Q: The target is a DapH/DapD/GlmU-related protein from the Terrabacteria group: KDELIFEGYTKREPVIIEDRVWIGARCIILPGVTIGKGATVGAGAVVTKDVPPYTVVAGNPAKVVKYKLGNESQNYTQEKLKI

The starting antibody Fv, numbered sequentially along each chain, is: VH: EVQLQQSGAELVKPGASVKLSCTASGFTLTEYYVHWVKQRPEKGLEWIGRILPEYSYAKYDPKFQDKATITADTSSNTAYLQLSSLTSEDTAVYYCAGIRDPLDQYWGQGTTLTVSS VL: DIQMTQSPASLSASVGETVTITCRASGNEETVVAWYQQKQGKSPQLLVYNTFFLADGVPSRFSGSGSGTQYSLKINSLQPEDFGSYYCQHLYGPPLTFGGGTKLEIK

This is the structural model for those sequences.
């Protein structure tokens, strides 16, 4: 019989979500994680580490899958992301 | 002028503790994460940890978790690095850096700590 | 925790040459890196963030790249002001670990 490992979880570290963050549906974000400015968390992601500003993370455990420039540069083409 | 000003050089004995300071002028420290970085010539740069001053929430490299304590006093716009149980391995330059996002960084000038008997 | 193995530890090159400095993340783990330049006696200065993007004011002769667990800083057409030390930094932490550094000397 399987039991939920996190039952009775007592760690009280804050989750910090910075400005202009987008979080997809059904994400799990562990205590103590900071999600940096302008980051995107893909739907269903399990975030266990701090997400750098202007990145996209996805998966379980979440990994960086895409890079953004800052707000002014969000309109940059995908060619910059492949360099 | 916008800057981070660090406290002056320290000469201390092994076994003592020291508290280094990093004061922001021209901007509000609570808008920034404050990082502390150690540099010995033969080891390069080492990340010690960072604090989010608004919440007094610090994170550390495990290597420094029993050596370093990072605090902030938002009323004085100052962050602190306290180092305990000093040994010769703690002799280094220590930098603070206020980072809000990658393109918005301020670095202090560094504080030289010498641990010698 | 991820360690960043930076190479070479030192490098001599002439003005006008192109050089490449690399960092490799340990444990087959992908990350996001920053690159810093440090002139002797000065604080570090950001060159590249998020692996690819130049910080403001950084000349276009600098470029960052990454593939798998390998990350590179390339400097085209070296200039005298490029002399100094270079560090990569792992950003998907904590800890936000630096590489061991590369001292770039002009021949």
């Amino acid at each position: 019989k399987d039991e939920l490992i996190f039952e009775g979880y007592t760690k009280r570290e804050p989750v910090i979500i910075e400005d202009r963050v987008w979080i997809g549906a059904r994400c799990i974000i562990l205590p103590g994680v900071t999600i940096g400015k302008g980051a995107t968390v893909g739907a269903g992601a399990v975030v266990t580490k701090d997400v750098p500003p202007y990145t996209v993370v996805a998966g379980n455990p979440a990994k960086v899958v895409k890079y953004k420039l800052g707000n002014e540069s969000q309109n940059y083409t995908q060619e910059k992301l492949k360099i | 002028e916008v800057q981070l000003q660090q406290s002056g050089a320290e000469l201390v004995k092994p076994g003592a503790s020291v508290k280094l300071s990093c004061t922001a002028s021209g901007f509000t420290l609570t808008e920034y994460y404050v990082h502390w970085v150690k540099q010995r010539p033969e080891k390069g740069l080492e990340w010690i940890g960072r604090i989010l001053p608004e919440y007094s929430y610090a994170k550390y490299d495990p290597k420094f978790q029993d050596k370093a304590t990072i605090t902030a006093d938002t009323s004085s716009n100052t962050a602190y690095l306290q180092l305990s149980s000093l040994t010769s391995e703690d002799t280094a330059v220590y930098y603070c850096a206020g980072i809000r996002d990658p393109l918005d960084q301020y670095w202090g000038q560094g504080t030289t700590l010498t641990v010698s008997s | 925790d991820i360690q960043m193995t930076q190479s070479p530890a030192s490098l001599s090159a002439s003005v006008g040459e192109t050089v490449t400095i690399t960092c490799r993340a340990s444990g087959n783990e992908e990350t996001v890196v920053a690159w810093y330049q440090q002139k002797q006696g000065k604080s570090p200065q950001l060159l590249v963030y998020n692996t690819f993007f130049l910080a403001d004011g950084v000349p276009s002769r600098f470029s960052g790249s990454g593939s798998g667990t390998q990350y590179s800083l390339k400097i085209n057409s070296l200039q005298p002001e490029d002399f100094g030390s270079y560090y990569c930094q792992h950003l998907y932490g904590p800890p936000l670990t630096f590489g061991g550094g590369t001292k770039l000397e002009i021949k």

A: Every structure and binding effect here is a computational prediction, with no experimental measurement behind it.

Q: With H: and L: marking the antibody's heavy and light chains, and target residues left unprefixed, what does L:T31G/L:F52Y/L:G93D/L:L96Y do?

A: The candidate scores below the starting design, which remains the template. In CDR-L3, L:Tyr96 adds a hydrogen bond to Asp50, but L:Asp93 brings a negative charge beside that same carboxylate, a plausible cost. L:Tyr52 keeps Tyr67 while trading Ile83 for Leu81, and position L:31 still only grazes Tyr67. Heavy-chain contacts with Ile16, Gly32 and Thr34 are also lost.

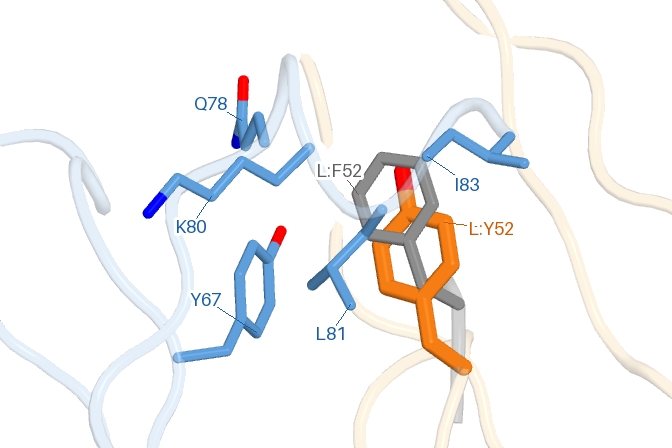
L:F52Y near Tyr67, Leu81 and Ile83, with the old side chain gray, the new one orange and target residues blue. The close-ups each come from a single predicted structure, whose polar contacts are dashed; the discussion ignores those that don't recur across predictions.

Q: What about H:R50Q/L:N50G/L:F52I?

A: The modelled interface deteriorates sharply, and no reliable binding arrangement emerges. In the template, H:Arg50 forms a salt bridge with Asp50, L:Asn50 hydrogen-bonds to the Pro53 backbone, and L:Phe52 rests against Tyr67 and Ile83. The candidate gives up a charge, an amide and an aromatic ring together, so their separate costs are unknown.

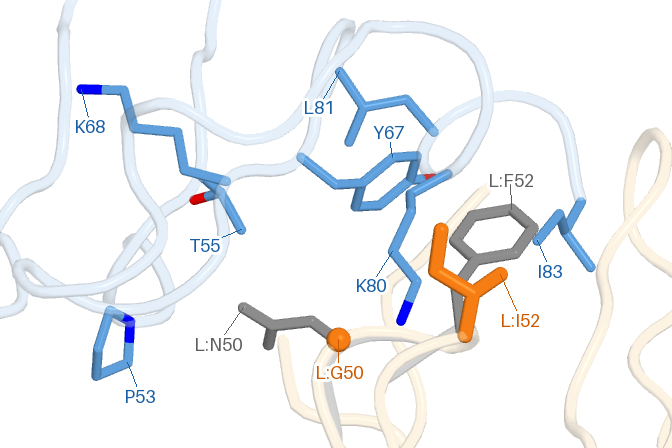
L:N50G/L:F52I laid onto the earlier design's pose, near Pro53, Tyr67 and Ile83.

Q: How does H:Y33H/H:D101A/H:P102S fare?

A: It comes out ahead in the prediction and becomes the template. In CDR-H1, the smaller H:His33 keeps the hydrogen bond to Glu18 while shedding tyrosine's packing against Glu18 and Thr34. In CDR-H3, H:Ala101 still meets Tyr54, whereas H:Ser102 retains only a faint touch on Pro53. H:Tyr57 gains contact with Ile16. Removing an unpaired charge at H:101 may help, but no replacement can be credited alone.

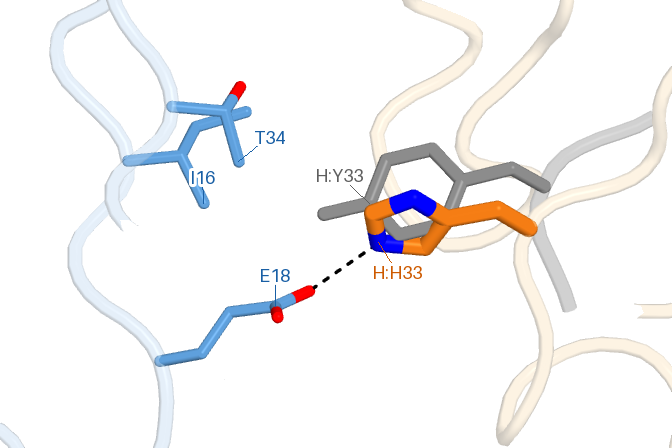
H:Y33H with Ile16, Glu18 and Thr34.

Q: And H:R100H?

A: Predicted affinity is essentially unchanged, so the template stays. The CDR-H3 arginine has no stable partner on the target, and histidine merely brushes Lys37, which suggests that neither contributes much.

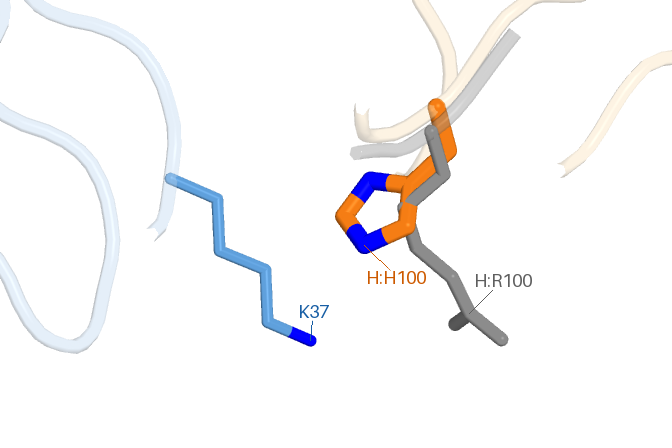
H:R100H beside Lys37.

Q: What happens with L:G93D by itself?

A: It is computed to be unfavorable. The backbone of L:Gly93 hydrogen-bonds to that of Asp50. Aspartate also bonds to that backbone and reaches Lys49, but places like charges close together. Repulsion from Asp50 probably outweighs the added contact, and the light chain loses some packing against Lys49, Val64 and Lys68.

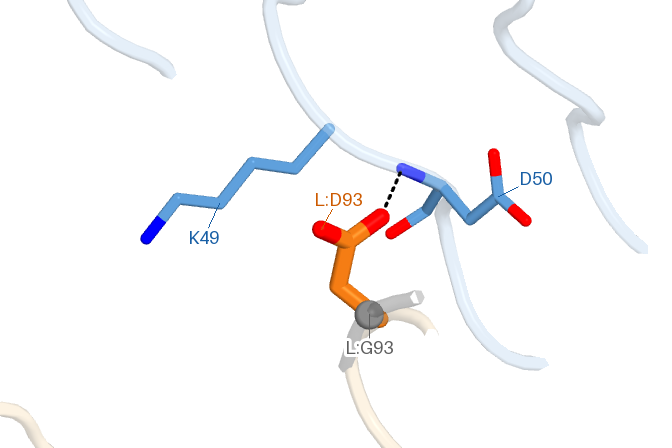
L:G93D with Lys49 and Asp50.

Q: What is the result of H:Y57D/H:A101Q/L:V32S/L:Y92H?

A: The candidate scores far below the template and cannot be placed on the target with confidence. In the template, H:Tyr57 covers Pro14, Ile16 and Gly32, H:Ala101 meets Tyr54, L:Val32 lies against Pro52, Val64 and Tyr67, and L:Tyr92 spans Lys49 through Pro52 plus Val64. Making all these positions more polar plausibly undermines hydrophobic packing on both chains.

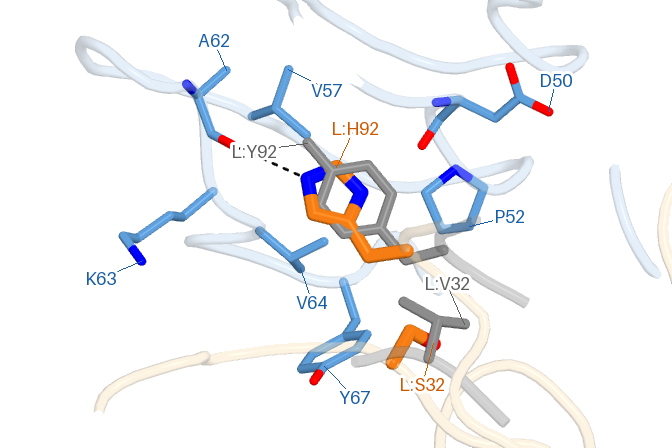
L:Y92H/L:V32S with Asp50, Pro52, Val64 and Tyr67.

Q: How about H:Q105L?

A: Predicted affinity decreases greatly. Neither glutamine nor leucine at this CDR-H3 position makes a lasting target contact. H:Ala101 loses Tyr54 and L:Phe52 loses Leu81, hinting at an indirect effect on loop shape, but the contacts do not explain so large a drop.

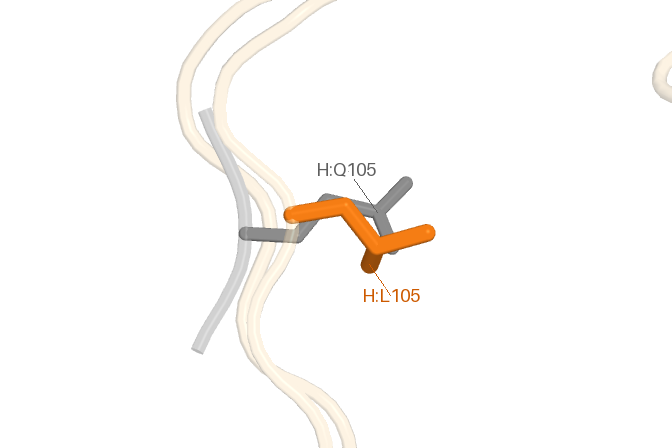
H:Q105L, with no target residue close enough to be drawn.

Q: What does H:E31K/H:R100H/L:F52Y/L:L91T do?

A: The modelled interface improves, making this the new template. Position H:31 stays clear of the target, H:His100 skims Lys37, and L:Thr91 is as marginal against Pro52 as leucine is. L:Tyr52 keeps Tyr67 but releases Leu81 and Ile83. Elsewhere, H:Ala101 moves from Tyr54 to Lys37 and L:Asn50 gains Tyr67, while L:Tyr92 loses Lys49 and L:Gly93 loses its backbone bond. These exchanges offer no clear explanation, and H:R100H alone is neutral on the earlier template.

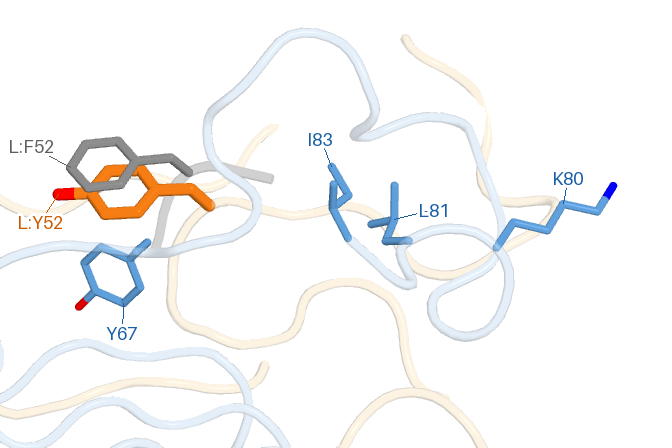
L:F52Y with Tyr67, Leu81 and Ile83.

Q: Where does H:S102V/L:Y49F/L:F53Y/L:T91G land?

A: Behind the template in the prediction, despite new contacts. H:Val102 sits more firmly against Pro53, framework residue L:Phe49 reaches Tyr76, and L:Gly91 remains marginal at Pro52. L:Tyr53 hydrogen-bonds to the Leu69 and Gly70 backbones but gives up phenylalanine's contact with Tyr67, and H:Tyr57 loses Ile16. Most additions, including those of H:Leu103, involve the target's C-terminal stretch and perhaps fail to offset these losses.

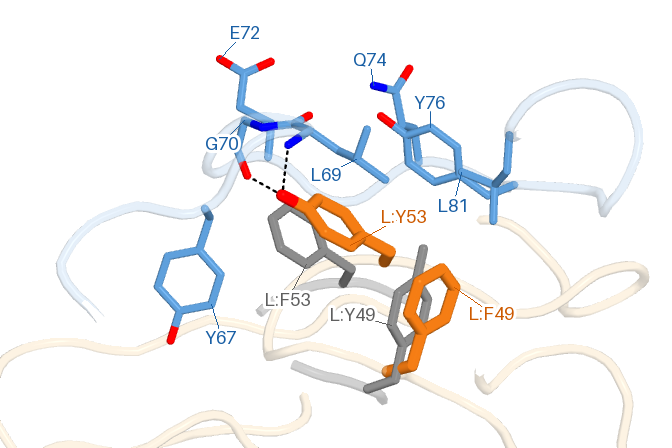
L:F53Y/L:Y49F with Tyr67, Leu69, Gly70 and Tyr76.

Q: And H:L52Y/H:Y55K/L:E30P?

A: This combination is computed to be strongly unfavorable. In CDR-H2, H:Tyr52 still touches Ile16, but H:Lys55 leaves that residue for Pro14. H:Tyr57 loses Ile16 and its bond to the Gly32 backbone, and H:His33 trades its Glu18 bond for contact with Thr34. Position L:30 has no steady partner either way, so disruption around Ile16 seems the likelier cause.

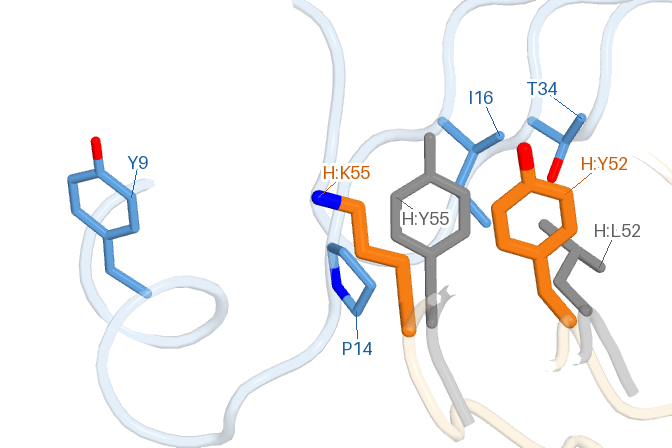
H:L52Y/H:Y55K with Pro14, Ile16 and Thr34.

Q: What about H:L52Y alone?

A: Predicted affinity decreases, though less severely. Tyrosine contacts Ile16 as leucine does, yet H:His33 and H:Tyr57 suffer the same losses as before. The larger ring apparently displaces its neighbors. Comparing the two candidates suggests that H:Y55K, L:E30P or both add a further cost.

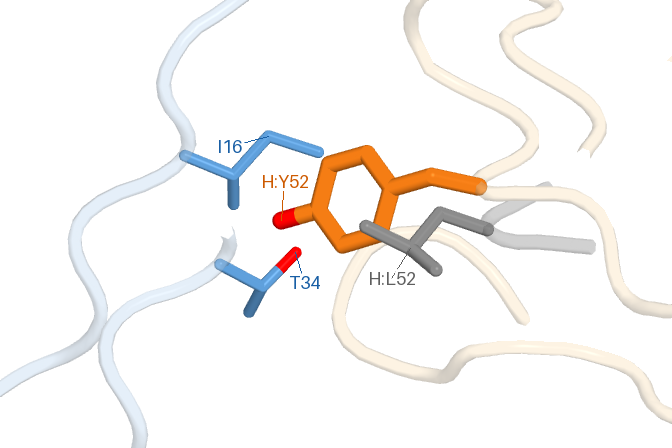
H:L52Y with Ile16 and Thr34.

Q: How does L:V32K fare?

A: It falls far behind in the prediction, without a dependable pose. Valine in CDR-L1 fits against Pro52 and the strand residues Val64 and Tyr67. A long, charged lysine probably suits neither the space nor the nonpolar character of that patch.

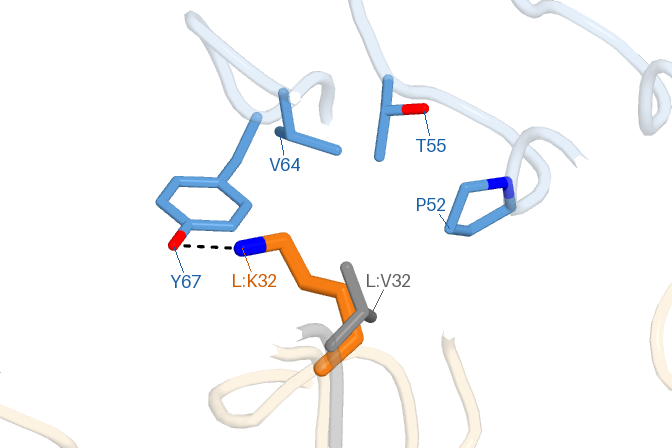
L:V32K with Pro52, Val64 and Tyr67.

Q: What does L:L96Y do by itself?

A: Predicted affinity increases, and the replacement joins the template. Leucine makes no sustained target contact, whereas the longer tyrosine hydrogen-bonds to Asp50 with no other contact disturbed. Its hydroxyl is a natural donor for a carboxylate. The same bond appears in the first candidate, where the accompanying replacements may mask its benefit.

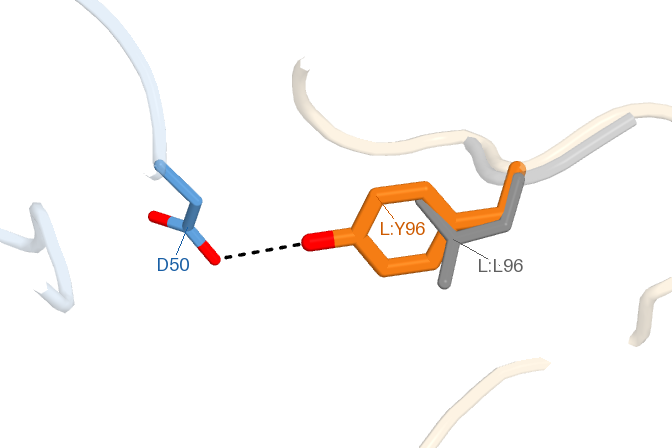
L:L96Y with Asp50.

Q: And H:A101L?

A: The candidate scores below the template. Alanine touches Lys37, and leucine keeps that contact while reaching Glu18. Extra hydrocarbon between these charged loop residues may hinder their hydration without offering either a polar partner.

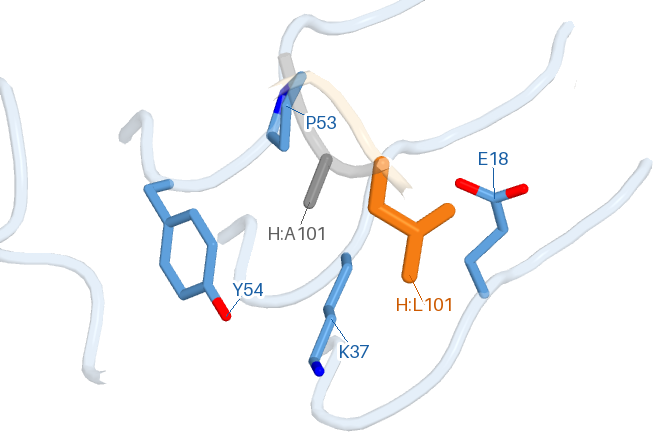
H:A101L with Glu18, Lys37, Pro53 and Tyr54.

Q: What comes of L:Y49L/L:T51I/L:Y92D?

A: The modelled interface deteriorates greatly. L:Tyr92 lies across Asp50, Pro52, Lys63 and Val64 and hydrogen-bonds to the Ala62 backbone. Aspartate exchanges all that for a salt bridge and backbone bond with Lys49. L:Leu49 grazes Leu69 and L:Ile51 presses closer to Tyr67, but the antibody shifts and L:Val32 loses Pro52. The missing ring is a likely contributor.

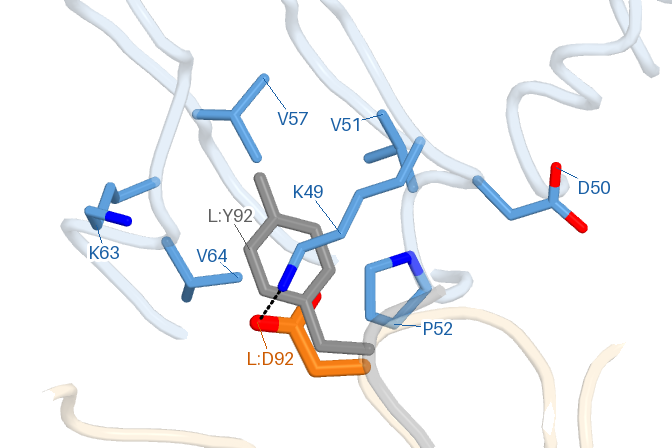
L:Y92D with Lys49, Asp50, Pro52, Lys63 and Val64.

Q: What about L:Y92A alone?

A: It scores far below the template. Alanine makes only glancing contact with Asp50 and Pro52, losing Lys63, Val64 and the Ala62 bond. With nothing else replaced, this points to the tyrosine as an anchor whose ring supplies broad packing and whose hydroxyl can reach the target's backbone.

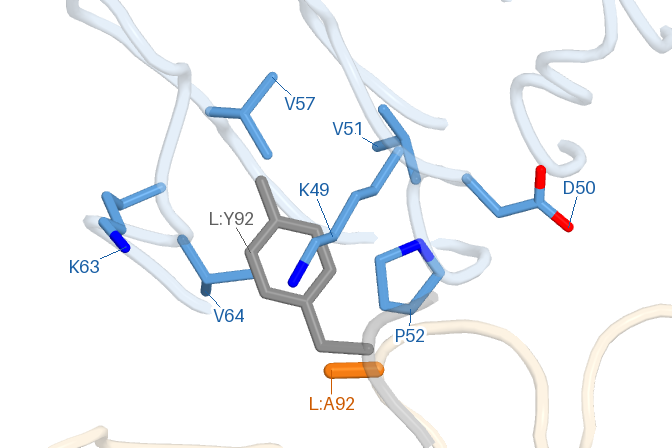
L:Y92A with Asp50, Pro52, Lys63 and Val64.

Q: How does H:R50N/L:Y52M/L:Y92D compare?

A: It comes out behind in the prediction. The short, neutral H:Asn50 loses arginine's salt bridge to Asp50, L:Met52 preserves contact with Tyr67, and L:Asp92 again pairs with Lys49 in place of tyrosine's broad packing. H:Tyr57 also loses Ile16 and its Gly32 bond, and L:Phe53 loses Leu69. Why the drop is milder than in the other L:Y92D candidate is unclear.

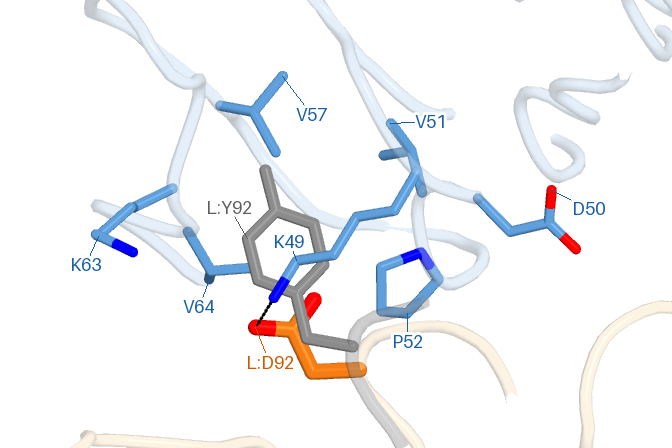
L:Y92D with Lys49, Asp50, Pro52 and Val64.

Q: And H:Y55M/H:Y57W/L:L54S/L:Y92V?

A: The combination is computed to be unfavorable. H:Met55 moves from Ile16 to Pro14, and H:Trp57 keeps much of tyrosine's packing but not its bond to Gly32. L:Val92 reaches only Lys49 and Pro52, while position L:54 stays off the target. H:Lys59 abandons Gly32 and Asp50 for Glu13. New bonds from H:Arg50 to Thr34 and L:Gly93 to Asp50 apparently do not compensate.

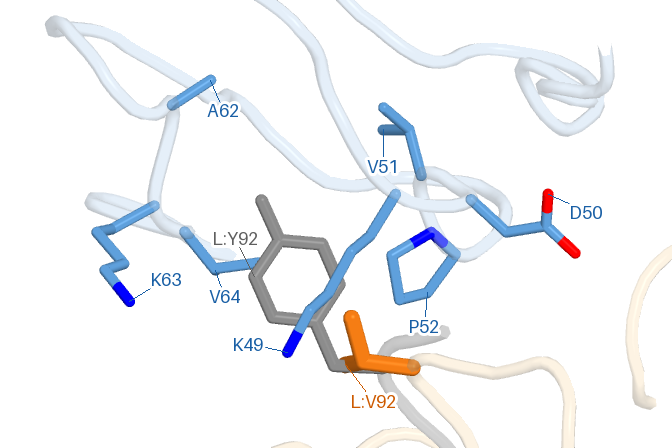
L:Y92V with Lys49, Pro52, Ala62 and Val64.

Q: Which design is best overall?

A: The template carrying H:E31K/H:Y33H/H:R100H/H:D101A/H:P102S/L:F52Y/L:L91T/L:L96Y scores far above the start, with a confidently predicted interface. Its sequence is: VH: EVQLQQSGAELVKPGASVKLSCTASGFTLTKYHVHWVKQRPEKGLEWIGRILPEYSYAKYDPKFQDKATITADTSSNTAYLQLSSLTSEDTAVYYCAGIHASLDQYWGQGTTLTVSS VL: DIQMTQSPASLSASVGETVTITCRASGNEETVVAWYQQKQGKSPQLLVYNTYFLADGVPSRFSGSGSGTQYSLKINSLQPEDFGSYYCQHTYGPPYTFGGGTKLEIK

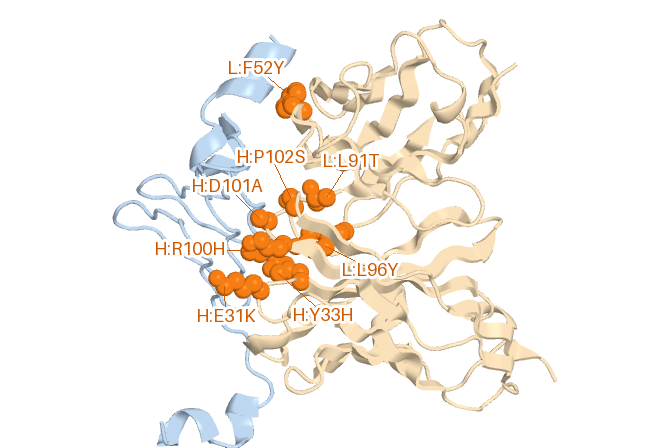
The whole final complex, with the target pale blue, the binder pale orange and side chains that differ from the start as orange spheres.

Q: What does this target want from a binder?

A: The predictions favor surrounding Asp50 with positive charges and hydrogen-bond donors, here H:Arg50, H:Lys59 and L:Tyr96. Beside it, the surface around Pro52, Val64 and Tyr67 suits tyrosine at L:92 and a compact hydrophobic residue at L:32. Aromatic rings at L:52 and L:53 also cover Tyr67, while L:Asn50 bonds to the Pro53 backbone.

Around Ile16, the predictions favor leucine at H:52 with tyrosines at H:55 and H:57, preserving the bonds from H:Tyr57 to Gly32 and from H:His33 to Glu18. They also favor a small residue at H:101, and glutamine over leucine at H:105 despite its lack of contacts.

They disfavor an acid next to Asp50, lysine at L:32, a smaller side chain at L:92, and extra bulk at H:52 or H:101. An added contact is most promising when it suits its partner's chemistry and leaves the existing ones intact.